# Mutations in a nanobody against a Peribacillus WYL domain-containing protein

## Starting design

The starting design is a 126-residue nanobody modelled against a WYL domain-containing protein from Peribacillus, possibly a single domain of it. All structures and binding changes are computed from predicted interfaces, and none is measured. Numbering is sequential along each chain.

Target: MSEYWQLEKCSFAFYTENLKVMRSINRSYSDRIRITAEYFKDGKLRRKQYRFGNAELRRIRGYIASE

Starting design: QVQLVESGGGLVQAGDSLRLSCAASGRTSSLNNTAWFRQAPGKEREFVAAIDLDDGGEYYADSVRGRFTISKDNAKNTVNLRMNSLKSEDTAIYYCAAGRIPRFRDILNPREYDYWGQGTQVTVSS

Computed backbone of the complex, before any changes:
């Protein structure tokens, strides 16, 4: 499950529970998609929230569409 | 109606630990999140950590991940923030906040939280 929303002009949040998406973001090594918060349940990472700008919108939408 | 009272702030040295507590009273059964925010002089209030009161899940801002631990004490009806390896940049007023936050809302946004405490000062000297 993944979703994004706008925070302010040119700034967005991306929320994901999808470990494959998290790994894809990590593999892309982009300082334009930054981790802002991590969610843990029973000692396991379950969700991440990120911040990103307009340049990454196509990539983020691609992650959501591939789910 | 919910009231939140923070305690445990103080002056410490860099590398020290502190434990903050947030006591909640009133109609707390409708809340699903309790969080800590902090505000340093000249800066905006920023998210630190939150706990989901329904499932026990814990959120951490990236800047405190691995150093701070949020927990709930059901016997005392408190939410605690244990802060280890404190740095001078952790100096701020720490606020407890609570609300009912739907899954697709920004937990980092102070506007998502309905109830706020008065704050407790944490000062970390180097």
């Amino acid at each position: 499950m993944s979703e994004y929303w706008q925070l302010e002009k040119c700034s967005f949040a991306f929320y994901t529970e999808n470990l494959k998406v998290m790994r894809s973001i990590n593999r892309s090594y982009s300082d334009r998609i930054r981790i802002t918060a991590e969610y843990f349940k029973d000692g396991k990472l379950r969700r991440k929230q990120y911040r990103f700008g307009n340049a990454e919108l196509r990539r983020i939408r691609g992650y959501i569409a591939s789910e | 109606q919910v009231q939140l009272v923070e305690s445990g702030g103080g002056l410490v040295q860099a590398g020290d630990s502190l434990r903050l507590s947030c006591a909640a009273s009133g109609r707390t059964s409708s809340l699903n999140n309790t969080a800590w925010f902090r505000q340093a002089p000249g800066k905006e209030r920023e998210f630190v950590a939150a706990i989901d009161l329904d499932d026990g899940g814990e959120y951490y801002a990236d800047s405190v991940r691995g150093r701070f631990t949020i927990s709930k004490d059901n016997a005392k009806n408190t939410v605690n923030l244990r802060m280890n390896s404190l740095k001078s940049e952790d100096t701020a007023i720490y606020y407890c906040a609570a609300g009912r936050i739907p899954r697709f809302r920004d937990i980092l946004n102070p506007r998502e939280y309905d109830y706020w405490g008065q704050g407790t000062q944490v000062t970390v000297s180097s």

The binder lies along a target strand. Its CDR2 residue Glu58 and framework residues Tyr60 and Asp62 pair their backbones with target Phe40, Glu38 and Thr36, respectively, while its Arg65 forms a salt bridge with target Glu38. In CDR3, Phe104, Asp106 and Leu108 reach target residues including Tyr15, Trp5 and Ala37. Every mutation below is in the binder.

## Gly56Leu + Tyr59Asp + Asp106Asn + Ile107Val

In terms of binding the target, this mutant is presumably inferior to the starting design, which remains the running best. It cannot be placed reliably on the target. Tyr59 originally rests against target Tyr39 and hydrogen-bonds to target Arg47, while Asp106 contacts target Trp5 and Gln49. Positions 56 and 107 start without lasting contacts. The four effects cannot be separated.

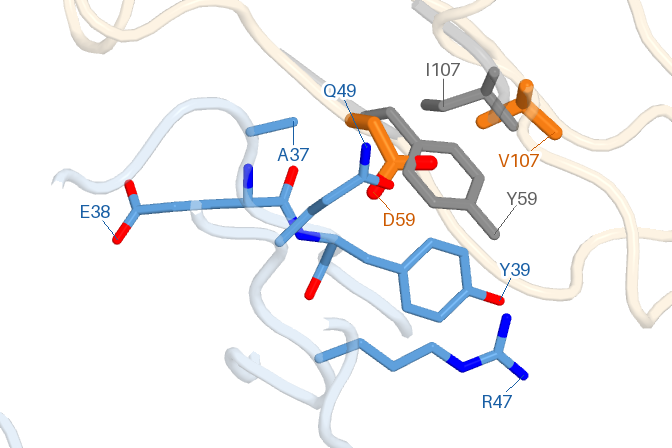
Tyr59Asp and Ile107Val are overlaid on the earlier pose near target Tyr39 and Arg47, with old side chains gray, new ones orange and target residues blue. Here and below, any dashes link polar atoms that lie close in one sampled model; only those that persist from model to model count as bonds in the text.

## Phe104Pro + Asp106Phe

With these CDR3 mutations, the binder is expected to bind more tightly, and it becomes the running best. Phe104 lies against target Met1, Glu3 and Tyr15, whereas Pro104 keeps only Tyr15. Phe106 loses the aspartate's contacts with target Trp5 and Gln49. These losses do not explain the gain, although proline restricts the backbone and may hold the loop in a suitable shape.

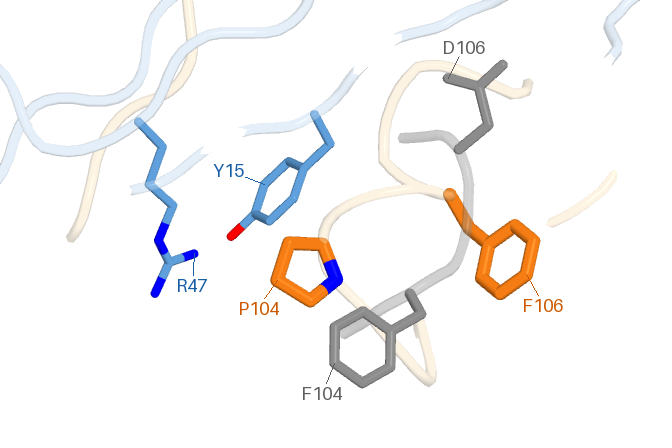
Phe104Pro and Asp106Phe appear near target Tyr15 and Arg47, with the old binder overlaid on the new pose.

## Asn32Tyr + Asn33Glu + Asp54Ser + Gly57Ser

With this set applied, binding is presumably much reduced, and no dependable pose emerges. Of these CDR1 and CDR2 residues, only Gly57 reaches the target in the running best, grazing its Tyr39 and Phe40. The effect may be indirect, through loop shape.

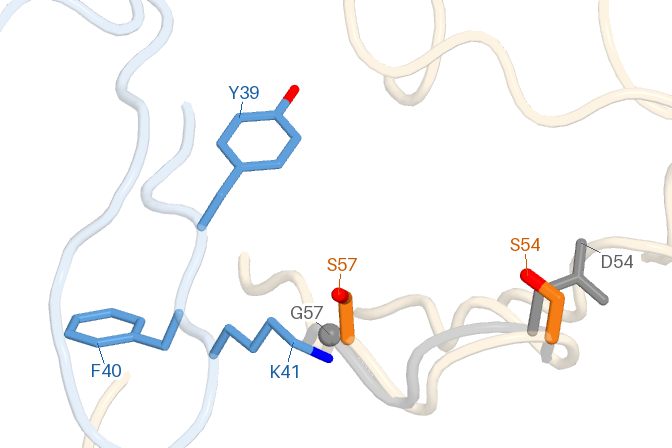
Gly57Ser and Asp54Ser are shown with target Tyr39, Phe40 and Lys41.

## Asp55Ser + Glu58Gly + Pro104Val + Arg105Pro

The interface after these mutations is plausibly far less stable, and its geometry is uncertain. In the running best, Asp55 hydrogen-bonds to target Tyr39 and Lys41, Glu58 pairs with the target strand, and Pro104 meets target Tyr15. Arg105 forms a salt bridge with target Glu3 and lies against target Trp5. Proline cannot supply that charge, and glycine at 58 may loosen the paired strand.

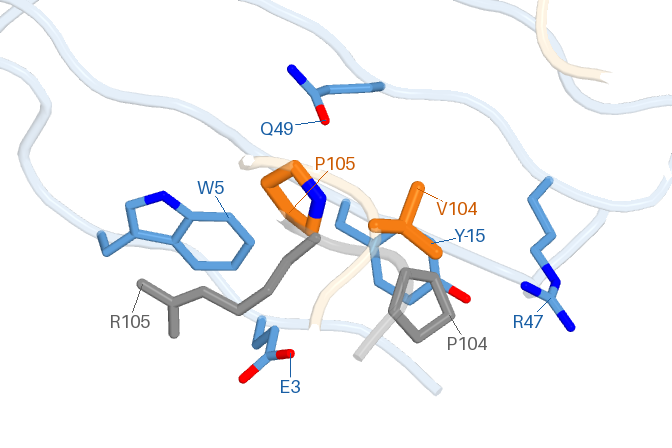
Arg105Pro and Pro104Val are shown with target Glu3, Trp5 and Tyr15.

## Asp55Lys + Leu108Val

When this pair is applied, the predicted association should weaken. Lys55 retains the backbone hydrogen bond to target Lys41 but loses the packing there and the bond to target Tyr39. It also brings a positive charge toward a lysine. Val108 only brushes target Ala37 and Gln49, whereas the longer leucine sits against Ala37. A new contact between binder Arg105 and target Tyr15 apparently does not compensate.

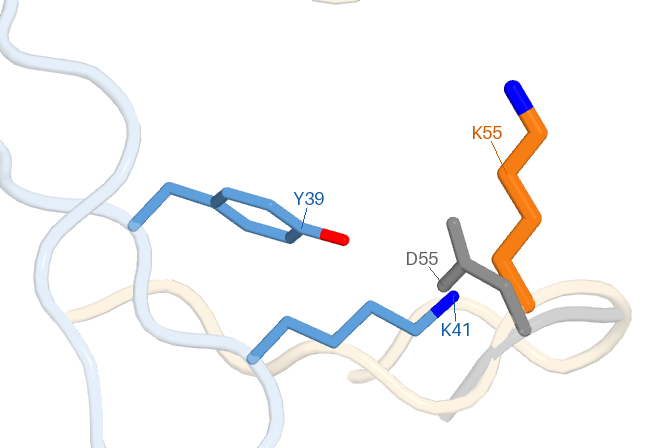
Asp55Lys is shown with target Tyr39 and Lys41.

## Gly57Ala + Glu58Arg

Owing to these CDR2 mutations, the modelled complex weakens greatly and has no reliable pose. Gly57 skims target Tyr39 and Phe40, and Glu58 bonds to the latter through its backbone. Arginine could in principle keep that bond, so the charge reversal or altered backbone preferences at 57 may be responsible.

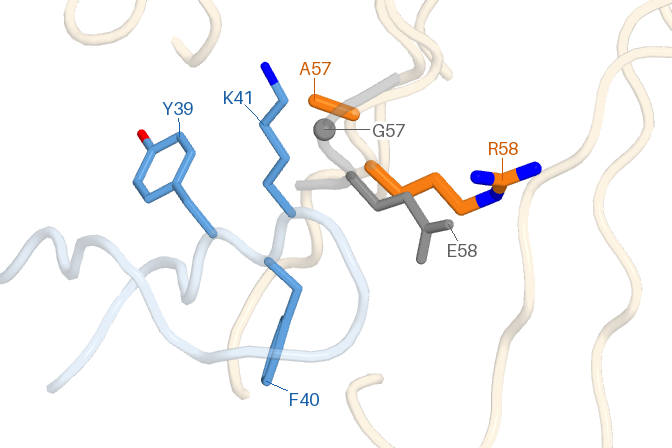
Glu58Arg and Gly57Ala are shown with target Tyr39, Phe40 and Lys41.

## Arg103Ile + Pro104Lys

For binding, this pair presumably makes the binder inferior to the running best. Ile103 loses the arginine's salt bridge with target Glu3. Lys104 leaves target Tyr15 and settles against target Arg47, placing like charges together. Binder Arg105 gains contacts with target Tyr15 and Gln49, and binder Phe106 with target Trp5, but the less favorable electrostatics may outweigh them.

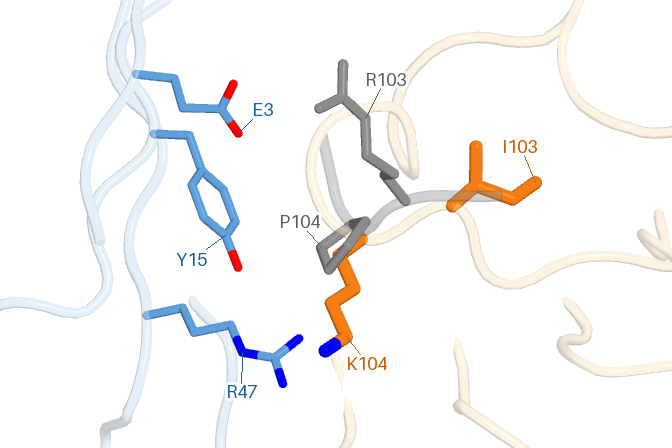
Pro104Lys and Arg103Ile are shown with target Glu3, Tyr15 and Arg47.

## Tyr59Gly + Phe106Asp

With these mutations, the binder is expected to bind more tightly, and both are carried forward. Gly59 gives up the tyrosine's contacts with target Tyr39 and Arg47 and only grazes target Glu38 and Tyr39. The restored Asp106, like Phe106, makes no lasting contact. Binder Arg105 gains target Tyr15, while binder Arg103 loses its salt bridge with target Glu3. Removing the tyrosine ring may give CDR3 room to settle, although neither mutation is isolated.

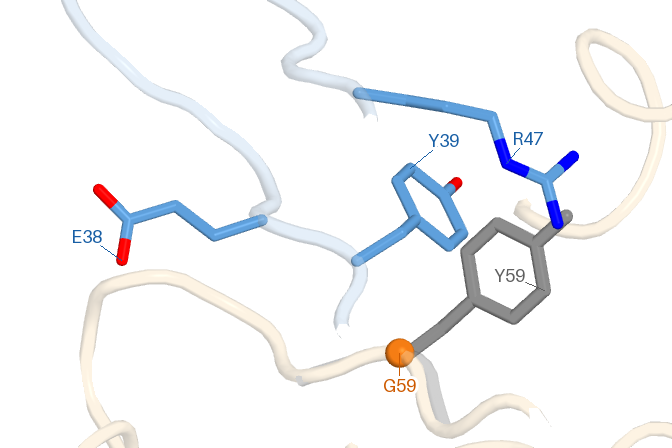
Tyr59Gly is shown with target Glu38, Tyr39 and Arg47.

## Gly59Glu + Pro104Val

With this pair applied, binding is presumably much reduced, and the binder's placement is unresolved. Glutamate adds bulk and negative charge where Gly59 approaches target Glu38. Valine removes the proline ring, which now rests against target Tyr15 and Arg47. Either repulsion or a looser CDR3 could contribute.

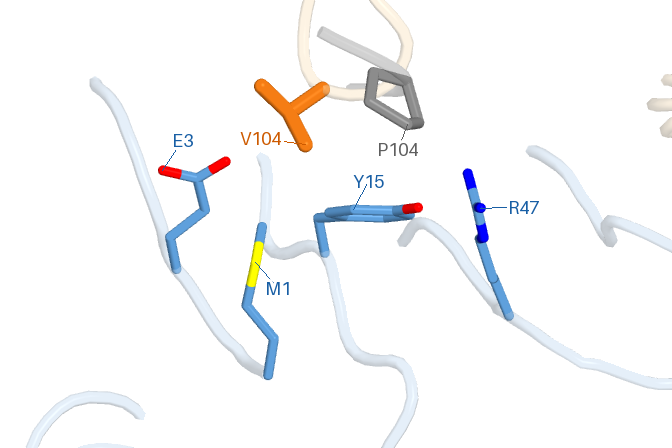
Pro104Val is shown with target Glu3, Tyr15 and Arg47.

## Asp55Pro + Gly57Pro + Gly59Tyr + Ile107Ser

The interface after these mutations is plausibly far less stable, with no trustworthy pose. In the running best, Asp55 contacts target Lys41, both glycines skim the target strand, and Ile107 lies against target Tyr39. Two prolines may distort CDR2 as the bulky tyrosine returns, while serine offers little nonpolar surface to the target's aromatic ring.

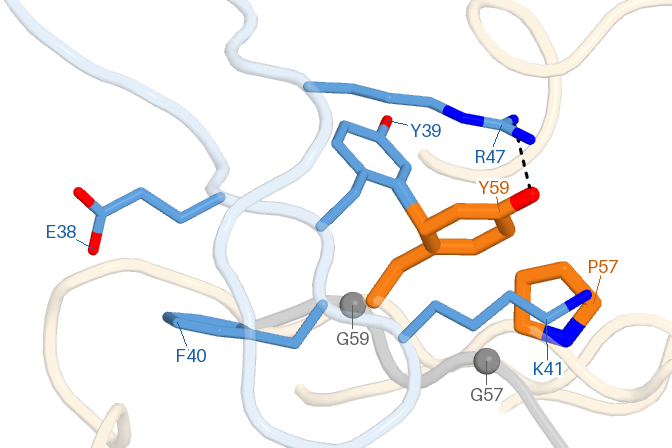
Gly59Tyr and Gly57Pro are shown along target Glu38, Tyr39, Phe40 and Lys41.

## Glu58Lys + Arg105Lys

When these mutations are applied, the predicted association should weaken. Lys58 keeps the backbone pairing with target Phe40. Lys105, like the arginine, bridges to target Glu3 and lies against target Trp5 and Tyr15, so the contacts leave the decline unexplained. Arginine's flat guanidinium group may suit the aromatic rings better, or the charge reversal at 58 may be costly.

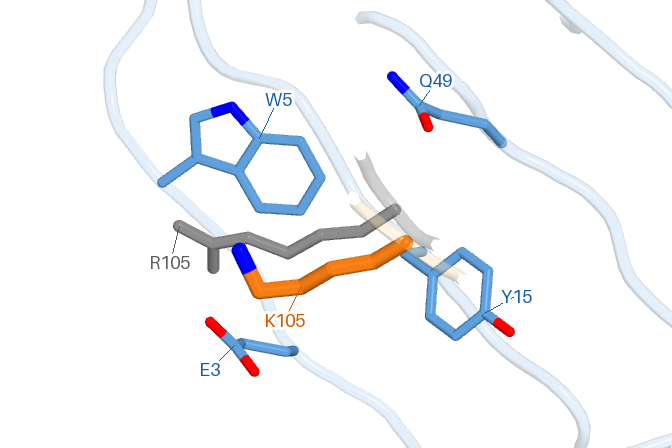
Arg105Lys is shown with target Glu3, Trp5 and Tyr15.

## Gly57Asp + Glu58Pro + Pro104Asn + Arg105Tyr

Owing to this set, the modelled complex weakens sharply and loses any well-defined pose. Proline at 58 lacks the amide hydrogen normally used in strand pairing, here with target Phe40, and Asp57 adds charge beside it. In CDR3, Asn104 replaces the ring that meets target Tyr15 and Arg47, and Tyr105 cannot form the salt bridge with target Glu3.

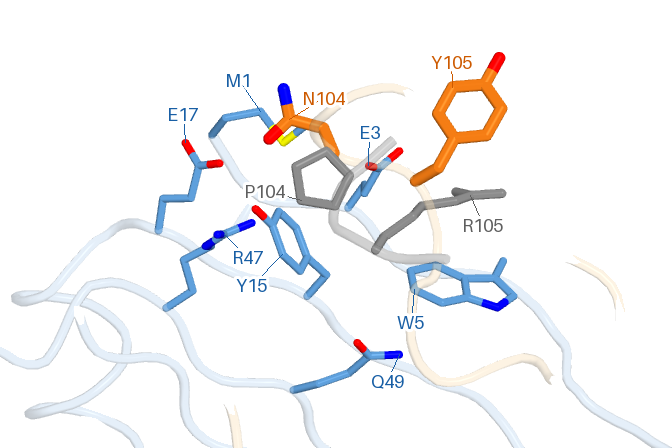
Arg105Tyr and Pro104Asn are overlaid on the earlier pose near target Glu3, Trp5, Tyr15 and Arg47.

## Asn33Ile + Gly57Trp + Ile101Leu + Asp114Asn

In terms of binding the target, this mutant is presumably far superior to the running best, which it replaces. Gly57 only grazes target Phe40 and Lys41, whereas Trp57 lays its broad ring against target Tyr39 and Lys41. Binder Pro104 gains packing and a backbone hydrogen bond with target Tyr39, and binder Arg105 gains a backbone bond to target Gln49. Binder Asp55 loses its packing on target Lys41.

Positions 33, 101 and 114 make no sustained contact before or after. Tryptophan is thus the likeliest contributor, but indirect effects of the other three cannot be excluded.

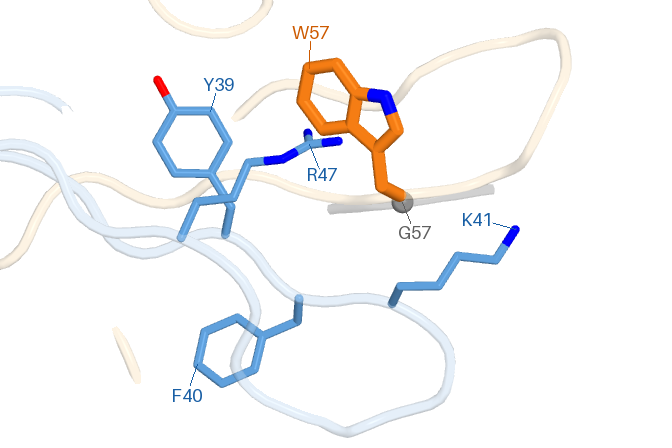
Gly57Trp is shown with target Tyr39, Phe40 and Lys41.

## Glu58Asp + Pro104Tyr + Arg105Ala + Leu108Asp

With these mutations, the binder is expected to bind far less tightly, and no convincing pose is found. Asp58 shortens a strand-pairing residue, and Tyr104 adds bulk where proline fits among target Tyr15, Tyr39 and Arg47. Ala105 lacks the charge and reach to engage target Glu3 and Trp5. Asp108 replaces the leucine beside target Ala37 with a charge, probably a poor match for that nonpolar residue.

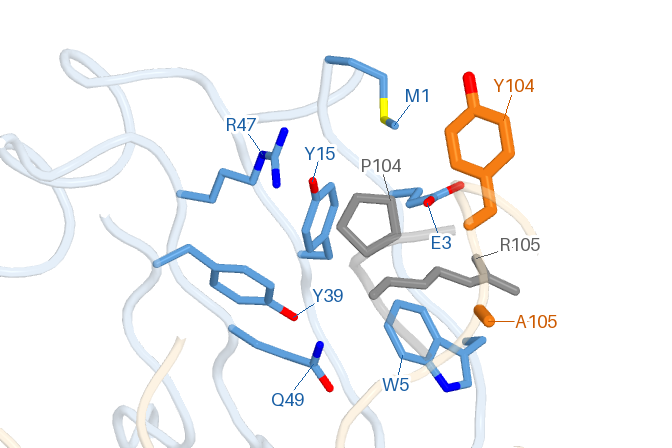
Pro104Tyr and Arg105Ala are overlaid on the earlier pose near target Glu3, Trp5, Tyr15 and Tyr39.

## Arg105Val + Ile107Phe

With this pair applied, binding is presumably greatly reduced. Val105 still touches target Trp5 and Tyr15 but loses the salt bridge with target Glu3 and the backbone bond to target Gln49. Phe107 meets target Tyr39, as isoleucine does. Binder Trp57 gains target Phe40 and Arg46, while the Asp55 bond to target Lys41 and the Arg65 packing on target Phe40 disappear. Nonpolar contacts seem unable to replace the lost polar ones.

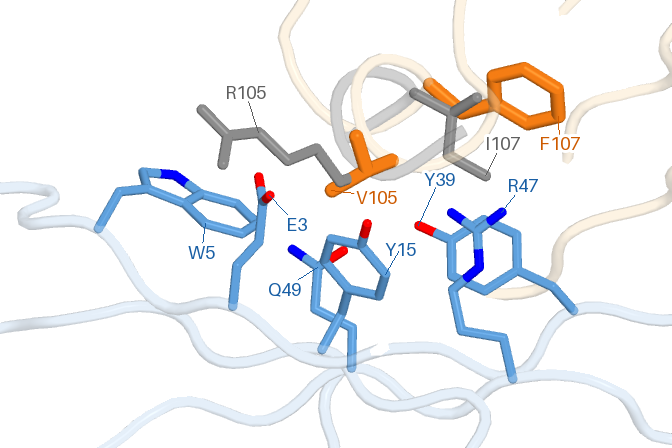
Arg105Val and Ile107Phe are shown with target Glu3, Trp5, Tyr15 and Tyr39.

## Asp55Leu + Pro104Ala + Arg105Lys + Ile107Asp

The interface after these mutations is plausibly far less stable. Leu55 and Lys105 preserve their predecessors' contacts, and binder Trp57 gains target Arg47. Ala104, however, loses target Tyr15 and the backbone bond to target Tyr39, only brushing that residue and Arg47. Asp107 still lies against target Tyr39 and adds a hydrogen bond, which may not repay the cost of partly burying a charge.

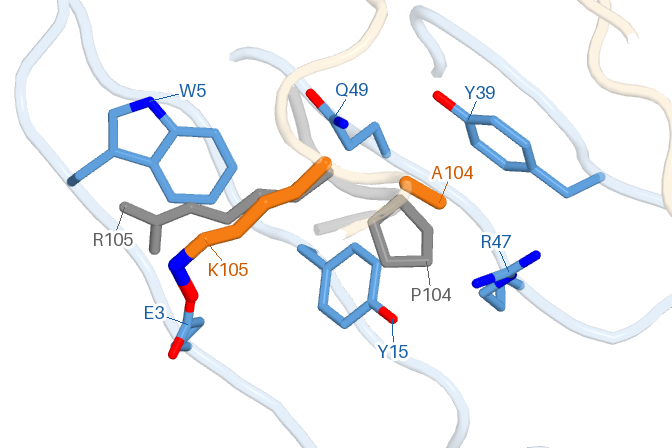
Arg105Lys and Pro104Ala are shown with target Glu3, Tyr15, Tyr39 and Arg47.

## Asp55Glu + Leu108Trp

When this pair is applied, the predicted association should weaken. Glu55 retains both the charge and the backbone bond to target Lys41, and binder Trp57 gains target Arg47. Trp108 abandons target Ala37 and Gln49 for target Leu7, suggesting that it is too large for the leucine's site.

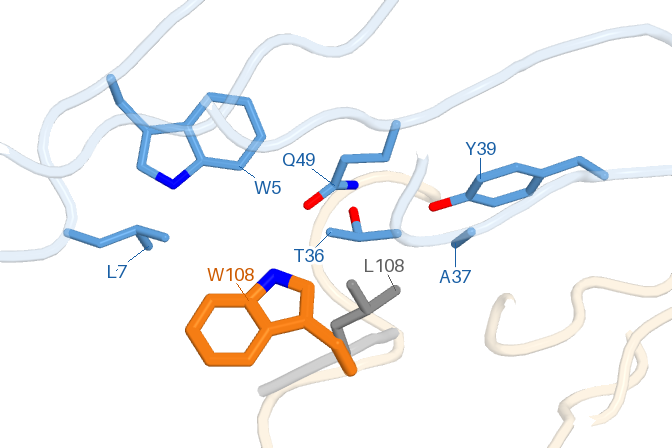
Leu108Trp is shown with target Leu7, Ala37 and Gln49.

## Pro104Leu + Leu108Met

Owing to these mutations, the modelled complex weakens. Leu104 still touches target Tyr39 but loses the backbone bond to it, along with target Tyr15 and Arg47. Met108 keeps target Ala37 and exchanges Gln49 for Thr36. Binder Arg105 loses its bond to target Gln49, while binder Trp57 gains target Phe40, Arg46 and Arg47. A poorer CDR3 fit probably outweighs those gains.

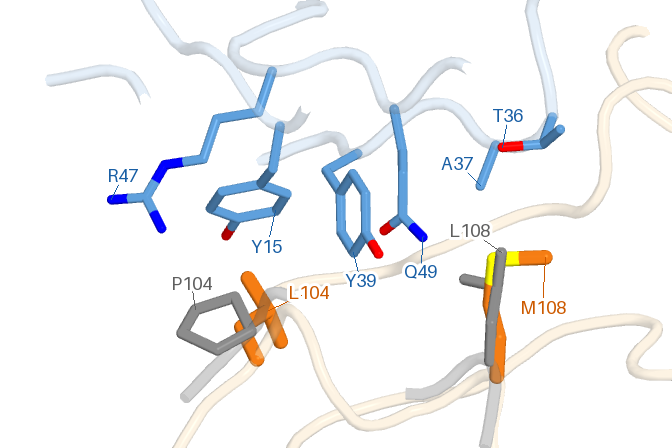
Leu108Met and Pro104Leu are shown with target Tyr15, Ala37, Tyr39 and Gln49.

## Best design and what the target favors

The best design carries Asn33Ile + Gly57Trp + Tyr59Gly + Ile101Leu + Phe104Pro + Asp114Asn. It is predicted to bind far better than the starting design, and its modelled interface is confident.

Final design: QVQLVESGGGLVQAGDSLRLSCAASGRTSSLNITAWFRQAPGKEREFVAAIDLDDGWEGYADSVRGRFTISKDNAKNTVNLRMNSLKSEDTAIYYCAAGRLPRPRDILNPREYNYWGQGTQVTVSS

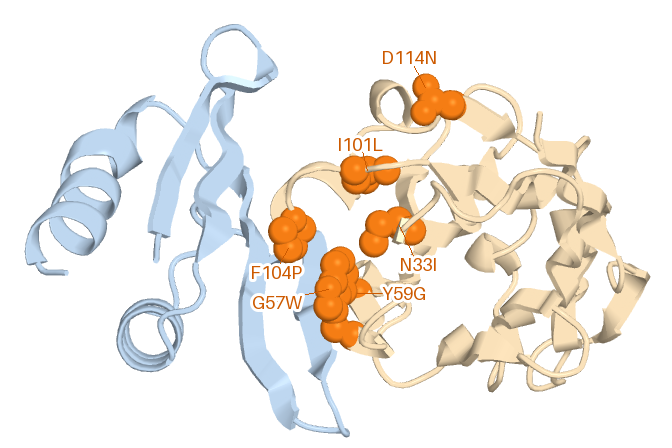
The whole complex is shown with the target pale blue, the binder pale orange and side chains that differ from the start as orange spheres.

The predictions favor preserving the backbone pairing of binder Glu58, Tyr60 and Asp62 with the target strand, flanked by the Asp55 backbone bond to target Lys41 and the Arg65 salt bridge with target Glu38. In CDR2, they favor a broad aromatic side chain at 57, against target Tyr39 and Lys41, and glycine at 59.

In CDR3, they favor a compact, rigid proline at 104, among target Tyr15, Tyr39 and Arg47. Arginine at 105 supplies both a charge for target Glu3 and a flat surface for target Trp5 and Tyr15. Medium-sized nonpolar residues suit the rest, with Ile107 against target Tyr39 and Leu108 against target Ala37.

Because every mutant combines mutations, these preferences are inferences. The predictions argue against proline or positive charge at 58, replacing Pro104, removing the charge at 105, and a much larger, smaller or charged residue at 108.